# A minibinder at the surface of an XRE family transcriptional regulator

The target was an XRE family transcriptional regulator: MTEKTIFDRLDAYIKSNYVEEAIDFICDEVTDHTQDDPDDPFTMVSESVSCRAVTDSDLELLDEDMEETFQDVLLGFLKSKGIKEDSDLANKIPIDRNLLTKIRENADFVPIKNLVILLGLGLELNREEMDLLLRSARYRLSRSHKDELVVAFCVENKIYDVKLIDQLLDDQELPLITQRI

The starting minibinder was: SRPLRMFYKFIKNMTIKELKQEATQLMFEVIYYFEQGDKERQMLYLMEYMITTQLIELKEREEAANQ

Co-folded model of the target and the binder:
């Protein structure tokens, strides 16, 4: 298979992953899936993966009152990624140096979504780590927003250069990460 | 694990309708990463899907018990 340009790969990623917002009928059909249909792709996937069913006891364990804040998660990544000075991160991405100070000083402070994305890009988080950081701030990357698919694509392909990501967004005629920070 | 606990925290207060929408999106992720051969992401999203469907069942039982 010949290697495609990053633009071609991004365009294919968007086409494969984009889900329009208004699919309530499809959602009802999918969540009522029957395990007895051998031609159903979900049945084939479930049989290929060895795992046990989630129980109510498992949910009780997950509901353990050990609440990590956005601050806890971010500071944990700063430590695990070896960021010793806040200025080292602020030099990688277009954020105000005072942003990290505000986060350190106030456990309840949560930046706007694009600033959280920028922090994750500066920390060079993989997709799971980025999802963790965003979820700790009560955000997610949605498949129904094409600009967020571009971010997901970049993180999955270890593209963290904000200027390049903004160029990819601009090429798709989507809002830039840096436009509203 | 930490990713699953944060995911549960994200969804635990969703309505049944919102949870069904989430489960649908998660099922699409499972199928996508199965086709890509990415077993790590496939397993993560499958577990999130299973947690979401179990939470739907729990909330449906609670509504029935309050009738």
């Amino acid at each position: 298979m010949t290697e495609k340009t990053i633009f071609d790969r991004l365009d294919a990623y968007i086409k494969s992953n984009y889900v329009e917002e208004a699919i309530d009928f499809i959602c009802d059909e999918v969540t009522d899936h029957t395990q007895d249909d051998p031609d159903d792709p979900f049945t084939m996937v479930s049989e290929s993966v060895s795992c046990r069913a989630v129980t109510d006891s498992d949910l009780e364990l997950l509901d353990e009152d050990m609440e990590e804040t956005f601050q806890d998660v971010l500071l944990g990544f700063l430590k695990s990624k070896g960021i010793k000075e806040d200025s080292d991160l602020a030099n990688k991405i277009p954020i105000d140096r005072n942003l990290l100070t505000k986060i350190r000083e106030n456990a309840d402070f949560v930046p706007i979504k694009n600033l959280v994305i920028l922090l994750g890009l500066g920390l060079e988080l993989n997709r799971e780590e980025m999802d963790l950081l965003l979820r700790s701030a009560r955000y997610r990357l949605s498949r129904s927003h094409k600009d967020e698919l571009v971010v997901a694509f970049c993180v999955e392909n270890k593209i963290y250069d904000v200027k390049l990501i903004d160029q990819l967004l601009d090429d798709q005629e989507l809002p830039l990460i840096t436009q509203r920070i | 694990s930490r990713p699953l606990r944060m995911f549960y925290k994200f969804i635990k207060n969703m309505t049944i309708k919102e949870l069904k929408q989430e489960a649908t999106q998660l099922m699409f992720e499972v199928i996508y990463y199965f086709e890509q051969g990415d077993k790590e992401r496939q397993m993560l999203y499958l577990m999130e899907y299973m947690i979401t469907t179990q939470l739907i069942e729990l909330k449906e039982r609670e509504e029935a018990a309050n009738q």

All structures and outcomes here were computed rather than measured, so every effect on binding is a prediction.

## Hydrophobic contacts around the target's Val45 and Val54

The first design carried F34L/Y45F and scored far below the start. The binder's Phe34 had rested on target Val45, while its Tyr45 had only grazed target Arg127 and Asp131. The edited binder could not be placed reliably, so its contacts were unknown. Leucine may have covered the valine less well, or the tyrosine hydroxyl may have mattered beside the charged residues.

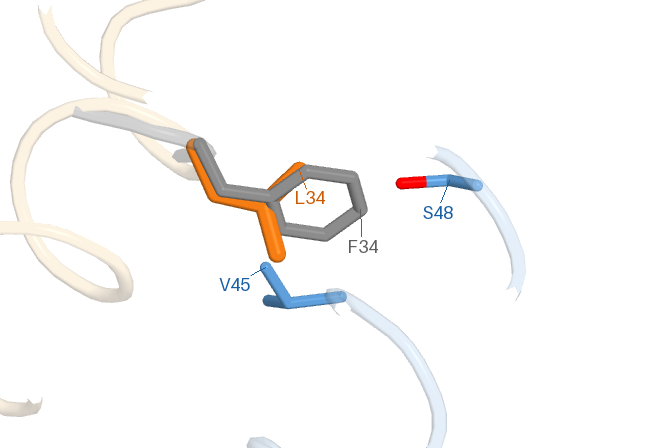
F34L, laid onto the earlier pose, with the old side chain in gray, the new one in orange, and target Val45 and Ser48 in blue. Throughout, dashed lines are the polar contacts of just the one model drawn; the description keeps to bonds found in a majority of the models.

For V30Y/L58Y, the predicted effect was negative. Binder Val30 had also touched target Val45, and binder Leu58 had lain at the fringe of target Asp56 and Leu59. No dependable pose emerged. Both edits added bulk, so crowding was one possible cause.

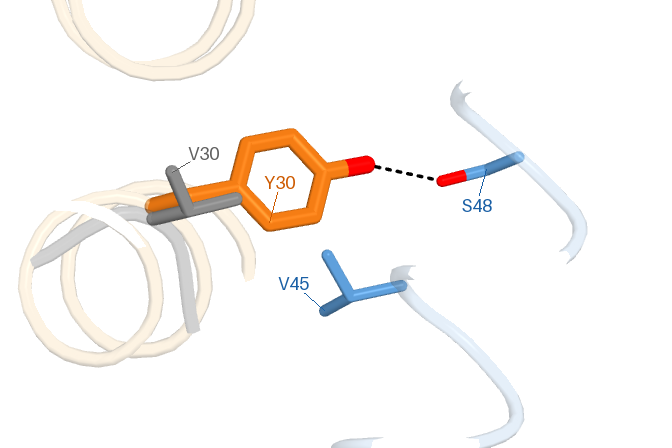
V30Y beside target Val45 and Ser48.

L4G/M50L scored far below the starting design, which remained the best design so far. Binder Leu4 had scarcely reached target Leu62, whereas binder Met50 had lain across target Cys51, Ala53 and Val54. The new complex was too uncertain to read. Glycine could have loosened the first helix, or branched leucine could have fitted less well than flexible methionine.

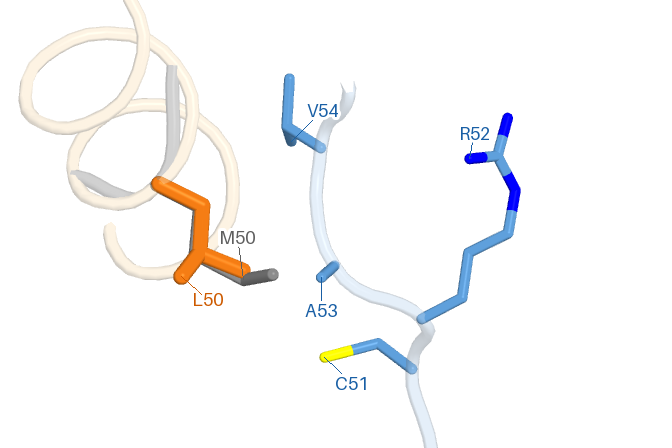
M50L, laid onto the earlier pose, with target Cys51, Arg52, Ala53 and Val54.

## Salt bridges and their neighbors on the second and third helices

E29D/I31M scored far above the start and became the best design so far. In the binder's second helix, Asp29 kept the salt bridge to target Arg143 but gave up the packing that glutamate had made there. Binder Met31 touched target Pro41, as isoleucine had.

Nearby, the binder's Gln25 and Phe28 now settled against target Arg143, and its Lys20 paired with target Asp28. The shorter acid may have left its neighbors room around the arginine, although the two edits were never separated.

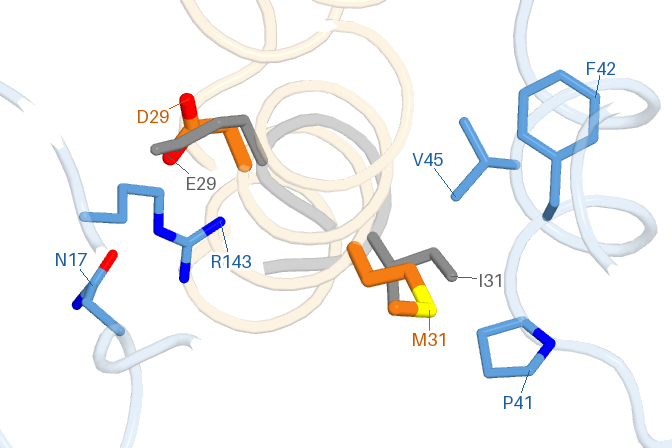
E29D/I31M with target Asn17, Pro41, Phe42, Val45 and Arg143.

R41E/E48R reversed two charges on the third helix, with a strongly negative predicted effect. Binder Arg41 had formed a salt bridge with target Glu156, and binder Glu48 another with target Arg135. The model gave no trustworthy placement afterward. The swap preserved the binder's net charge, but it probably set like charges face to face at both sites.

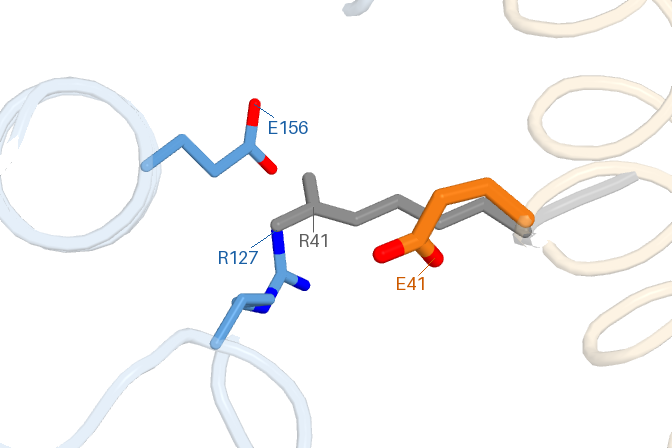
R41E, laid onto the earlier pose, near target Arg127 and Glu156.

With K17M/A23V, the design scored about level with the best design so far, and the edits were not kept. Binder Lys17 had brushed target Asp24, and methionine found no lasting partner. Binder position 23 traded faint contact with target Cys27 and Thr31 for equally faint contact with His33. Although binder Glu22 gained packing against target Arg140, extra hydrophobic surface at these marginal positions seemed to offer little.

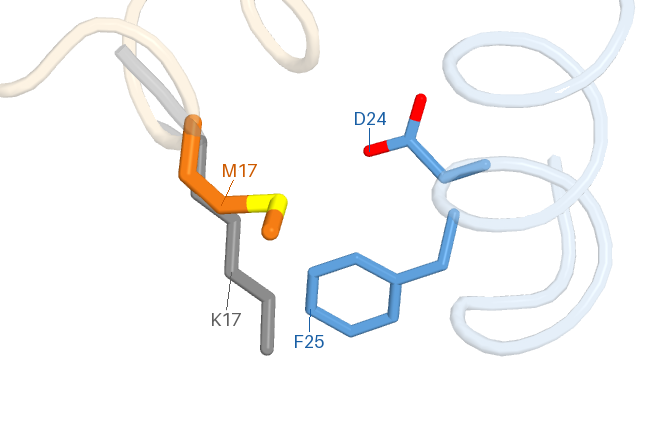
K17M near target Asp24 and Phe25.

## Aromatic side chains and the surface around the target's Arg140

The F28N/Y49F design scored below the best design so far. Binder Phe28 had covered target Val19 and Arg143, but asparagine reached only the valine. Binder Tyr49 had leaned on target Val30 and Phe42 and hydrogen bonded to the backbone of that valine. Phenylalanine, lacking the hydroxyl, lost the bond and lay against target His33 and Phe42. Either the missing ring or the missing hydrogen bond could have explained the decline.

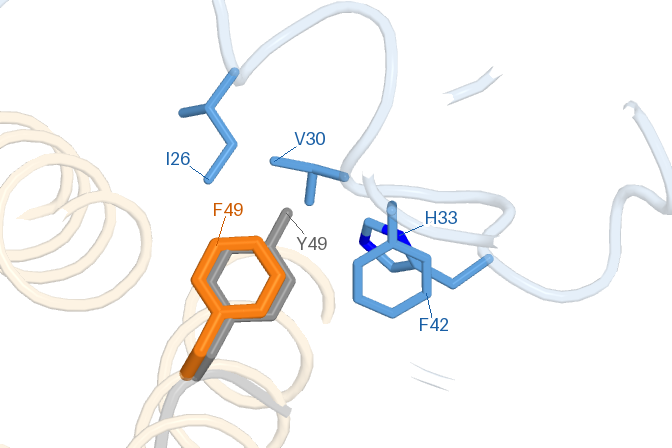
Y49F among target Ile26, Val30, His33 and Phe42.

F10L/Q54P had a large negative predicted effect. Binder Phe10 had nestled against target Arg135, Arg138, Tyr139 and Arg140, where a flat ring suited the broad arginine side chains. Binder Gln54 had contacted target Val54, Thr55 and Leu59 and hydrogen bonded to Asp56. The new binding arrangement was unresolved. Leucine removed the ring, and proline, which cannot donate a backbone hydrogen bond, may have distorted the third helix.

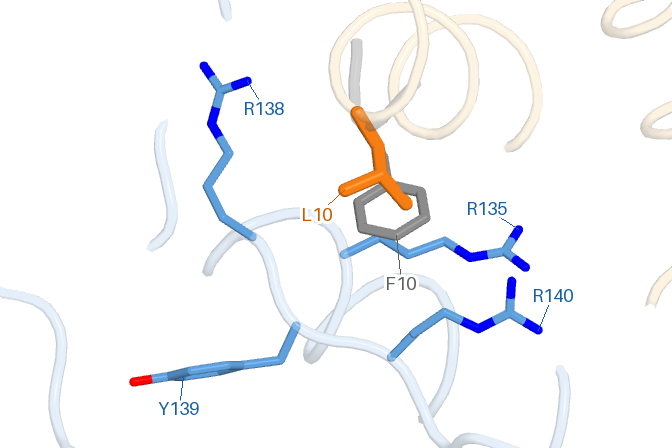
F10L with target Arg135, Arg138, Tyr139 and Arg140.

The predicted effect of K9R/E22M was positive, and both edits were carried forward. Binder Lys9 had hydrogen bonded to the backbone of target Glu68. Arginine, with its wider array of donors, also reached the backbone of target Met66, despite approaching the like charge of target Arg138.

At binder position 22, methionine replaced a salt bridge to target Arg140 with packing against the same residue. Binder Tyr32 lost contact with target Asn17. The added backbone bonding, the nonpolar packing or both apparently outweighed these costs.

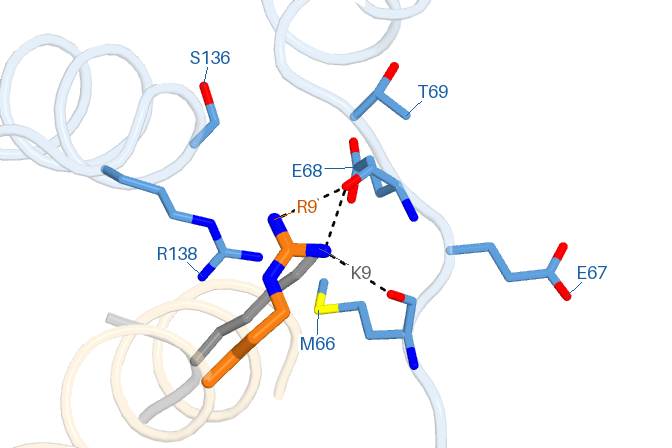
K9R beside target Met66, Glu67, Glu68 and Arg138.

Y33M/Y45L scored far below the new best design so far. Binder Tyr33 had lain against target Glu156 and hydrogen bonded to it, and binder Tyr45 had hydrogen bonded to target Asp131. No convincing complex was modeled. Neither replacement offered a ring or a hydroxyl, and this design could not show which loss mattered.

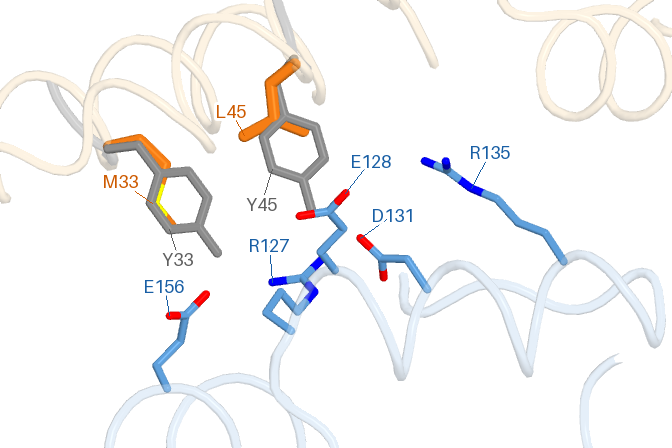
Y33M/Y45L, laid onto the earlier pose, with target Arg127, Asp131, Arg135 and Glu156.

## The target's Arg143 loop and the patch around its Phe42

T24V/Y33F was roughly neutral in predicted effect and was not adopted at this point. Binder position 24 moved from target Ile26 to Cys27 and Val30. Binder Phe33 lost the hydrogen bond to target Glu156 but still touched that residue and also met target Arg127.

Elsewhere, binder Asp29 gained a salt bridge to target Arg127, binder Tyr49 a hydrogen bond to the backbone of target Val30, and binder Ile56 contact with target Thr31. The hydroxyl at position 33 thus appeared dispensable in this setting.

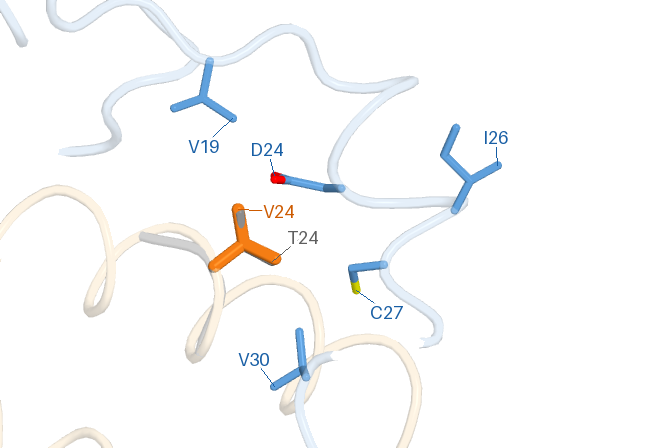
T24V with target Ile26, Cys27 and Val30.

The next design combined R9K/Q25M/M43K/M50L and scored below the best design so far. Binder Lys9 gave up the bonds to the backbone of target Met66 and Glu68, bonding through its own backbone to target Arg138 instead. Binder Met25 lay against target Val19, Ile23 and Arg143, without glutamine's hydrogen bonds to target Ser144 and the Arg143 backbone.

Binder Lys43 kept contact with target Val49 and added Cys51 and a bond to the Ser50 backbone. Binder Leu50 kept target Val54 but exchanged Ala53 for Phe42, which the binder's Val30 and Met31 no longer touched. The lost hydrogen bonds plausibly outweighed the gains, but no single edit could be blamed.

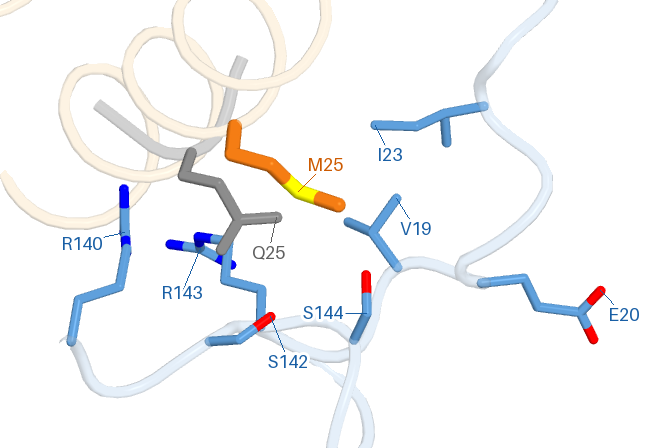
Q25M with target Val19, Ile23, Arg143 and Ser144.

T24V/Q25E/Y33F/L46F scored above the best design so far and replaced it. Binder Glu25 lost glutamine's bond to target Ser144 but kept hold of Arg143, hydrogen bonded to Ser142, touched Val19 and formed a salt bridge with Arg140. Where binder Leu46 had met only target Ser46, phenylalanine spread across Phe42, Ser46, Val49 and Cys51.

Binder Val24 rested on target Val30, and binder Phe33 left target Glu156 for Arg127, which also paired with binder Asp29. Because T24V/Y33F alone had been neutral, the gain probably involved the acid beside the basic loop, the larger ring on the hydrophobic patch, or both.

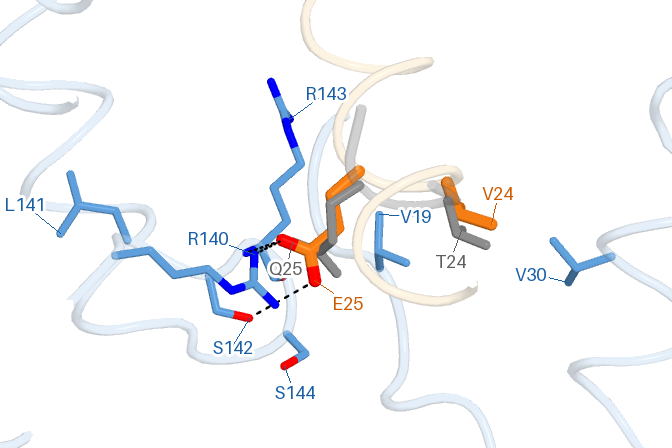
T24V/Q25E with target Val19, Val30, Arg140, Ser142 and Arg143.

For V24I/E25Y/F28L/F46Y, the predicted effect was strongly negative. Binder Tyr25 still lay against the loop and bonded to target Ser144, but the salt bridge to target Arg140 and the bonds to Ser142 and Arg143 disappeared. Binder Leu28 retained target Arg143 while losing Asn17 and Val19, and the binder's Asp29 and Phe33 both let go of target Arg127.

Binder Ile24 added target Ile26 and Cys27, and binder Tyr46 kept the partners that phenylalanine had. The contacts therefore pointed toward positions 25 and 28, though burying a hydroxyl at position 46 could also have been costly.

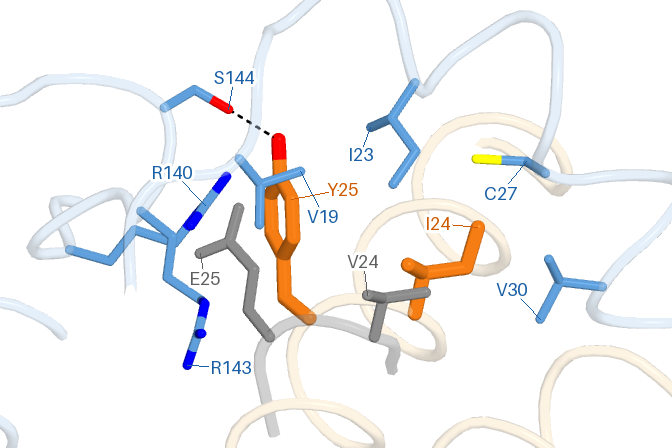
V24I/E25Y with target Val19, Cys27, Val30, Arg140, Arg143 and Ser144.

Y8I/V30M/F46L/Q54N scored far below the best design so far. Binder Ile8 kept target Leu62 but lost Leu59 and Asp63. Binder Leu46 touched target Phe42 and Val45 in place of the wider patch under the ring. Binder Asn54 reached only target Ala53, losing glutamine's packing and its bond to target Asp56, while binder Met30 added target Pro41.

The whole binder shifted, and its first helix lost contacts with target Met66 and Glu68. The smaller side chains may have failed to hold the earlier pose, or the longer methionine may have displaced it.

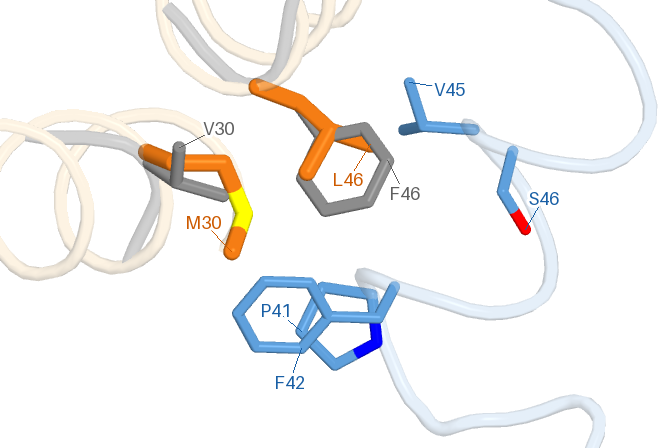
V30M/F46L, with the old binder laid onto the new pose, beside target Pro41, Phe42, Val45 and Ser46.

## The interface as a whole

The best design overall carried K9R/E22M/T24V/Q25E/E29D/I31M/Y33F/L46F. It scored far above the start, and its interface was modeled with confidence.

Its sequence was: SRPLRMFYRFIKNMTIKELKQMAVELMFDVMYFFEQGDKERQMLYFMEYMITTQLIELKEREEAANQ

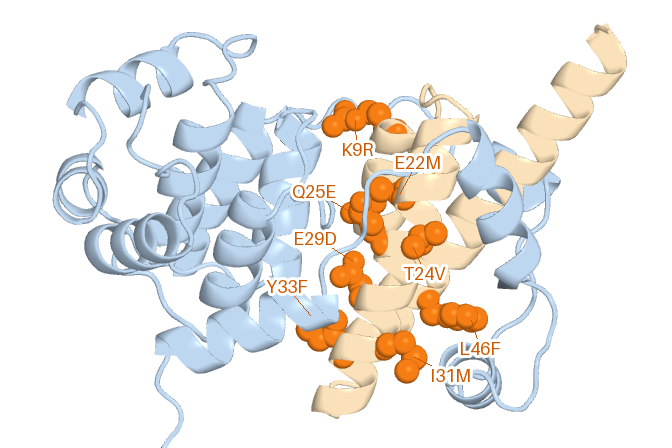
The whole final complex, with the target in pale blue, the binder in pale orange, and side chains that differ from the start as orange spheres.

The predictions favored binder acids facing the target's arginines: Glu25 at Arg140, Asp29 at Arg127 and Arg143, and Glu48 at Arg135. The binder's Phe10, Met22, Phe28 and Phe33 supplied packing around those same arginines. On the target's hydrophobic stretch from Pro41 to Val54, the favored design placed its compact Val30, flexible Met31 and Met50, and aromatic Phe34 and Phe46. Its Tyr8 covered target Leu59 and Leu62, its Arg9 bonded to target backbone, and its Arg41, Tyr45 and Gln54 met target acids.

Since edits always came in groups, these preferences remained inferences. On that basis, the predictions favored avoiding reversed charges at binder positions 41 and 48, extra bulk at 30, glycine or proline within the helices, loss of the polar network at 25, and replacement of interface rings by nonaromatic side chains.